User: How does a nanobody grip the exposed edge of a β-sheet, where backbone groups need hydrogen-bond partners and greasy side chains lie beside charged helices? The target is an acylphosphatase from the Terrabacteria group.

Target sequence: MKAFKGTVRGRVQGVGFRYSTRDVAIRLGLHGWVRNTPDGAVSVFAQGEEVAIDRFLEYLQEGPRVARVDAVMVDVVDIDLTLDRFEIR

Starting nanobody: QVQLQESGGGLVQAGGSLRLSCAASERISSFSIMGWFRQGPGKEREFAAAINWGAVLFYYADSVKGRFTISRDNDKNTVYLQMNSLKPDDTAVYYCAANSRPPGLSNLGAPNFEYWGQGTQVTVSS

The predicted pose of the binder on its target:
Amino acid sequence: MKAFKGTVRGRVQGVGFRYSTRDVAIRLGLHGWVRNTPDGAVSVFAQGEEVAIDRFLEYLQEGPRVARVDAVMVDVVDIDLTLDRFEIR
Amino acid sequence: QVQLQESGGGLVQAGGSLRLSCAASERISSFSIMGWFRQGPGKEREFAAAINWGAVLFYYADSVKGRFTISRDNDKNTVYLQMNSLKPDDTAVYYCAANSRPPGLSNLGAPNFEYWGQGTQVTVSS
């Protein structure tokens, strides 16, 4: 079980990024959250099985079709046992 | 015959900054990931930061996040580690490392990296 906090930069707001991210996370069995930040990024927390986390990171590099992902900053963090779903915030 | 050469280490006061460089003898595009490890006195070598080929994914250990920034210059075959707000606990030998295969997030440990530099000493005085 691994967790990370990510910051996705580029043309990533207003392109369905948060909804696409939630759908992918649910399919992978991940718990966490995704939100827009005031400075134009998408912030994400995800935790789950190691293989699922790696697949999720592969998705974040691309995002939905209309997005342009320029960078994904990944911080390895401790799991948060209070999270029991993946939600948009 | 991959060779990685670190530079930029030295002595710095707490709160200061240093930039480490790692020059590769081959095109860095041939590596899926490059990064930095560090080993403090009496400690095991630990992961600090990494960047994948294409410079889209950036990984940081919790102990350095917000203070260290990794970057690449493909034209110079060089990876950089900008270290800000340095603390005495950052004192370590810093090693550049590279791998031709991408390790998963669970596999950013030293045994999963193929190529290593010689190391450069960073000493942070109080």

Reply: The starting design pairs its CDR2 region with the target's edge strand at V72 and V74, while CDR3 reaches target F4 and the helix bearing I53 and D54. Numbering is sequential along each chain, not by an antibody scheme. All structures and outcomes here are computed, so any verdict on binding is a prediction.

User: Binder F58 pairs with the strand and covers target A71 and M73, while L105 contacts target F4, I53 and D54. What about F58M with L105T?

Reply: The calculation disfavors the pair and finds no reliable pose. Both mutations may weaken hydrophobic contact, but their effects cannot be separated.

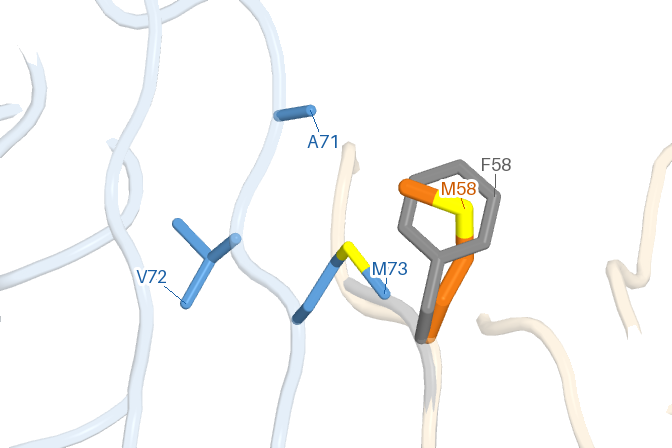
F58M near target A71, V72 and M73, with the old side chain gray, the new one orange and target residues blue. Throughout, dashed lines are the polar contacts of just the one model drawn; some don't hold up in repeat predictions, and the text doesn't count them.

User: Binder Y59 rests on target V74. How does Y59E fare?

Reply: It is disfavored, with no dependable placement. A carboxylate probably suits neither the greasy valine nor nearby target D75.

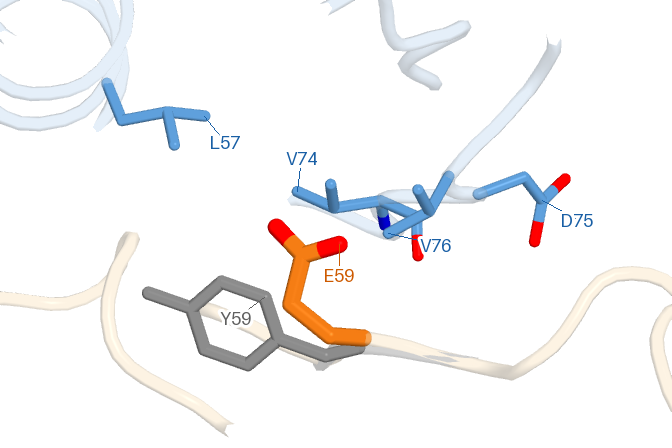
Y59E laid onto the earlier pose, near target L57, V74 and D75.

User: Binder V56 touches target Q61 and pairs with the V72 backbone. And V56K?

Reply: The calculation strongly favors it, making this the working design. Lysine keeps those contacts and adds hydrogen bonds to the backbone of target Q61 and V69, probably because its long side chain reaches carbonyls that valine cannot satisfy.

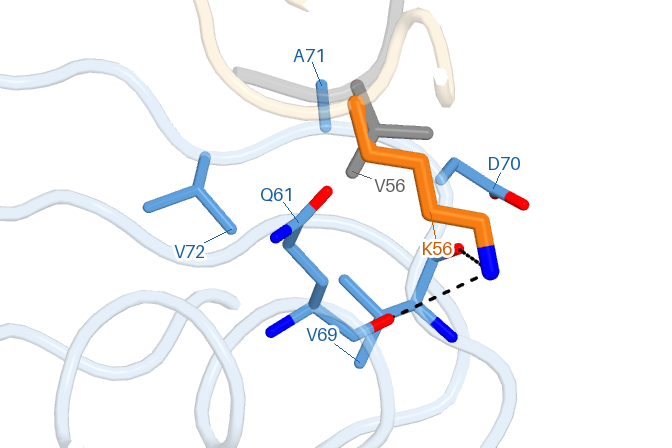
V56K with target Q61, V69 and V72.

User: What of F58T, at that strand contact, with G104D, where CDR3 grazes target D54?

Reply: Together they are strongly disfavored, and no convincing pose emerges. Losing the ring over target M73 could hurt, as could putting one aspartate beside another.

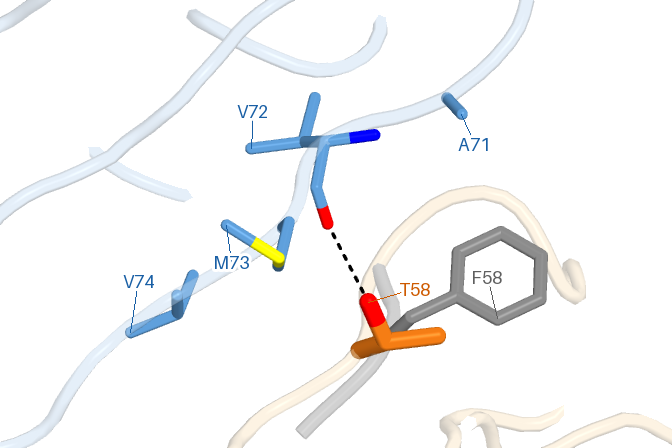
F58T with target A71, V72, M73 and V74.

User: Binder N52 hydrogen-bonds to target Q61, and binder L57 lies against target L57, Q61 and V72. What do N52Q and L57N do?

Reply: This design is heavily disfavored. Q52 only brushes Q61, and N57 retains just its Q61 contact. Binder Y60 gains a backbone bond to target V76, but the lost hydrogen bond and hydrophobic packing may outweigh it.

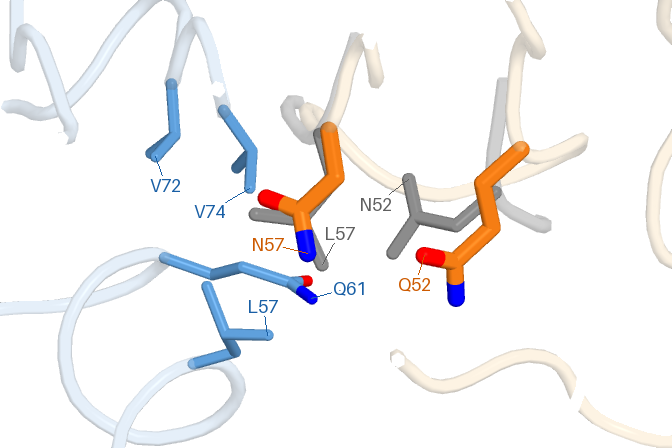
L57N and N52Q with target L57, Q61 and V72.

User: What happens with Y59I, at the contact with target V74?

Reply: It is favored and carried forward. Isoleucine still touches V74, and binder Y60 gains a backbone bond to target V76, although some packing at binder 56 and 57 goes, along with a salt bridge from binder K65 to target D75. A β-branched residue may steady the strand pairing.

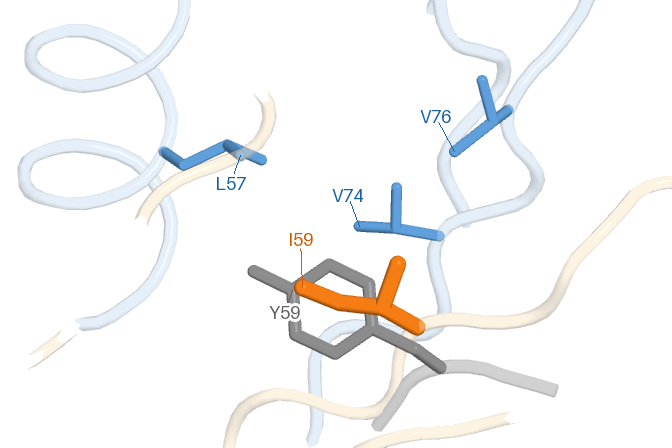
Y59I with target L57, V74 and V76.

User: S100 and P103 in CDR3 have no lasting target contact. What about S100T with P103L?

Reply: The calculation favors them, and both join the working design. Neither new residue settles against the target, and binder F58 loses target A71, so the contacts do not explain the gain.

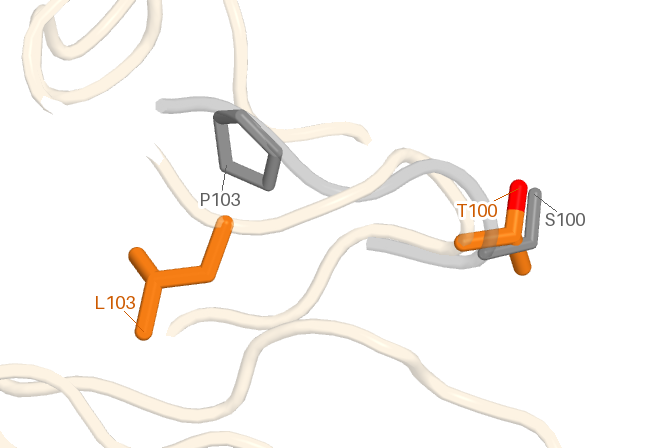
S100T and P103L, with no target residue close enough to draw.

User: Binder L57 now touches target Q61 and V72. How about L57P?

Reply: It is strongly disfavored, leaving no trustworthy pose. Proline lacks a backbone NH and restricts the chain, which likely distorts the segment between the paired residues 56 and 58.

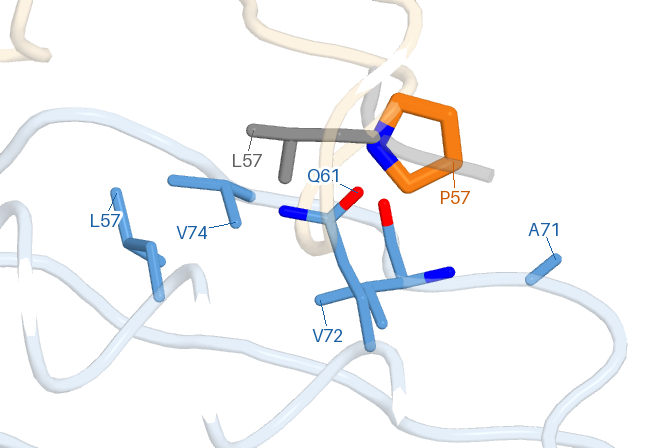
L57P laid onto the earlier pose, near target L57, Q61 and V72.

User: Binder I59 sits on target V74. What does I59Y do in this background?

Reply: The return to tyrosine is sharply disfavored. It still touches V74, and binder F58 regains target A71, so contacts alone do not explain the drop. It does fit a preference for isoleucine's shape here.

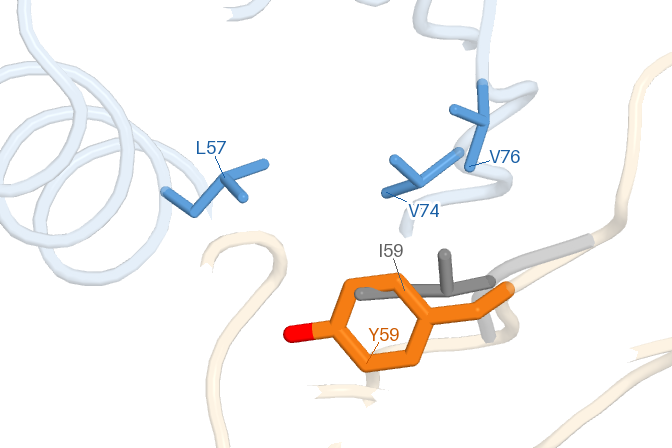
I59Y with target L57, V74 and V76.

User: Neither I33 in CDR1 nor W53 in CDR2 holds a steady target contact. What follows from I33A with W53S?

Reply: The pair is favored and kept. Both positions still lack stable contact with the target. Smaller side chains might let the loops settle differently, but that is conjecture.

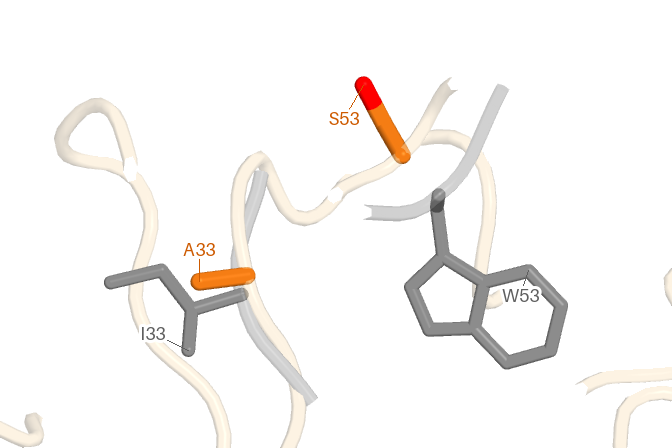
I33A and W53S, with no target residue near enough to show.

User: Binder S106 now touches target E50 and bonds to D54 through both backbone and side chain. And S106K?

Reply: The calculation is indifferent, so serine stays. Lysine keeps E50 and the backbone bond, trading the hydroxyl's bond for contact with target V51. Despite the acidic neighbors, no salt bridge appears.

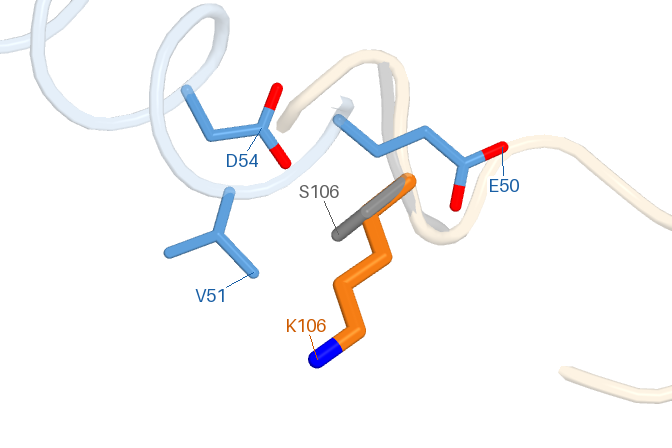
S106K with target E50, V51 and D54.

User: Binder K56 bonds to the backbone of target Q61, V69 and V72. How does K56Q compare?

Reply: It is neither favored nor disfavored, and lysine remains. Glutamine makes the same bonds and also leans on Q61, suggesting that reach and hydrogen-bond donation matter more than charge.

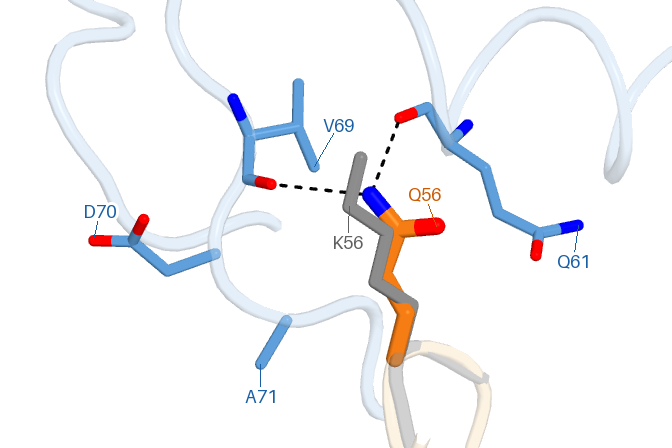
K56Q with target Q61, V69 and D70.

User: What about L57H with L105I, changing the leucines against target Q61 and V72, and against F4 and I53?

Reply: The calculation strongly disfavors this design and cannot place it reliably. Histidine adds polarity and isoleucine moves a branch toward the backbone; either could spoil the fit.

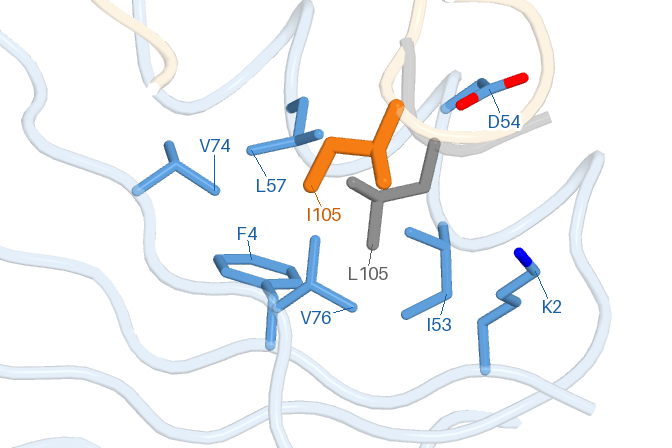
L105I with target F4, I53 and D54.

User: And L105Y alone, at that contact with target F4, I53 and D54?

Reply: The result is essentially neutral, so leucine stays. Tyrosine keeps those contacts, spreads onto target K2, A3, E50 and V76, and bonds to the A3 backbone. There seems to be room for a ring, though the extra contact brings no predicted gain.

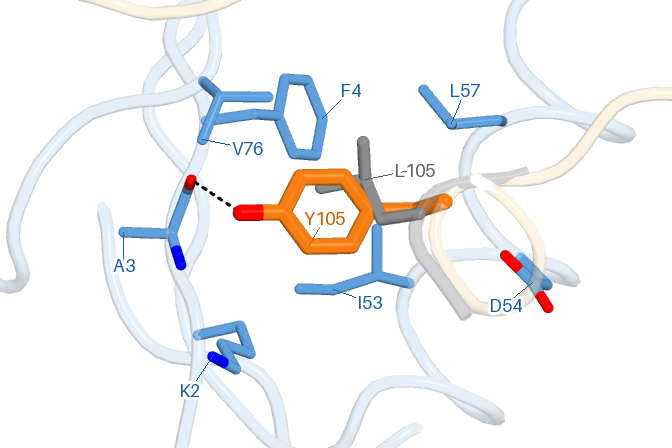
L105Y with target K2, A3, F4 and I53.

User: Binder A55 skims target D70, and F58 covers target M73 while pairing with the strand. What of A55K with F58I?

Reply: They are disfavored. K55 finds no steady partner, and I58 keeps the backbone bonds but loses M73. That lost packing is a plausible cause, though the lysine may contribute.

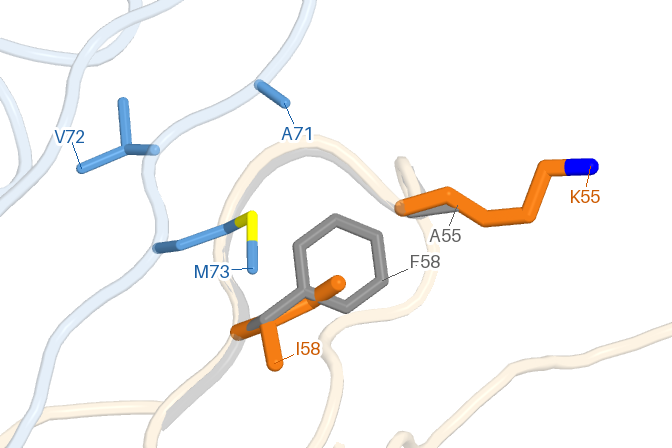
F58I and A55K with target A71, V72 and M73.

User: Binder I59 contacts target V74, and S106 contacts E50 and D54. How do I59M and S106Y fare?

Reply: The calculation disfavors them by a wide margin. M59 retains V74, while Y106 leaves D54 and reaches target K2, A3 and V76. Binder Y60 loses both backbone bonds and F58 loses target M73, suggesting that the strand pairing frays, even though binder K65 regains its salt bridge.

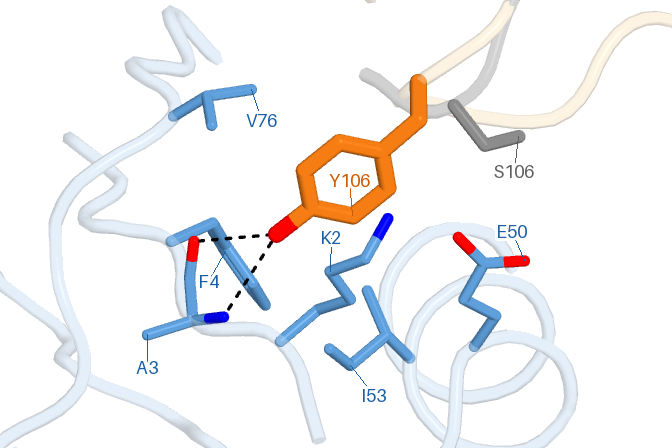
S106Y near target K2, A3, E50 and V76, with the old binder laid onto the new pose.

User: What about K56W with L57K, replacing the donor to target Q61 and V69 and the leucine on Q61 and V72?

Reply: Strongly disfavored, this pair yields no credible pose. Tryptophan may be too rigid and bulky to reach the carbonyls, and lysine puts charge by a greasy patch.

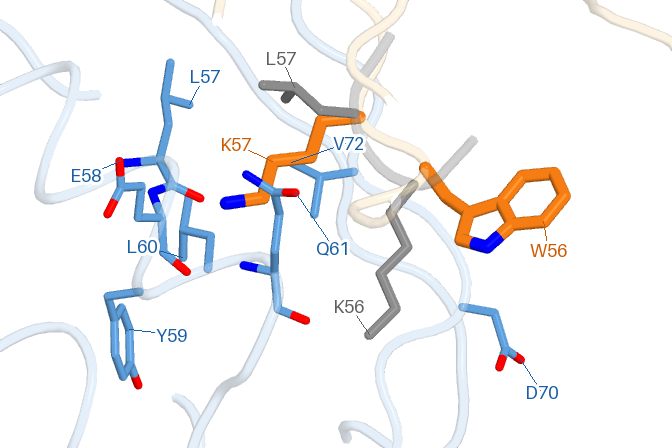
K56W and L57K laid onto the earlier pose, near target L57, Q61 and V72.

User: Which design comes out best, and what does this target want?

Reply: The best carries I33A, W53S, V56K, Y59I, S100T and P103L. It is strongly favored over the start, with a confidently predicted interface.

Final sequence: QVQLQESGGGLVQAGGSLRLSCAASERISSFSAMGWFRQGPGKEREFAAAINSGAKLFIYADSVKGRFTISRDNDKNTVYLQMNSLKPDDTAVYYCAANTRPLGLSNLGAPNFEYWGQGTQVTVSS

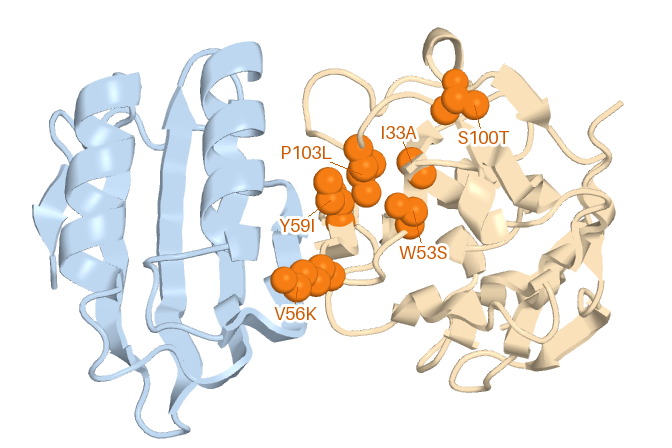
The final complex, with the target pale blue, the binder pale orange and side chains changed from the start as orange spheres.

The predictions favor unbroken backbone pairing of binder 56, 58 and 60 with target V72, V74 and V76. Along that strand, they favor a long hydrogen-bond donor, lysine or glutamine, at 56 and isoleucine at 59 against target V74. Binder N52 at target Q61, L57 at V72 and F58 over M73 look worth keeping, though most evidence comes from paired mutations.

In CDR3, leucine or tyrosine at 105 covers target F4 and I53, and serine or lysine at 106 keeps a backbone bond to target D54. The predictions argue against proline at 57, glutamate or tyrosine at 59 and, less certainly, polar residues at 57 or smaller ones at 58. Above all, they discourage adding side-chain contacts at the expense of the strand pairing.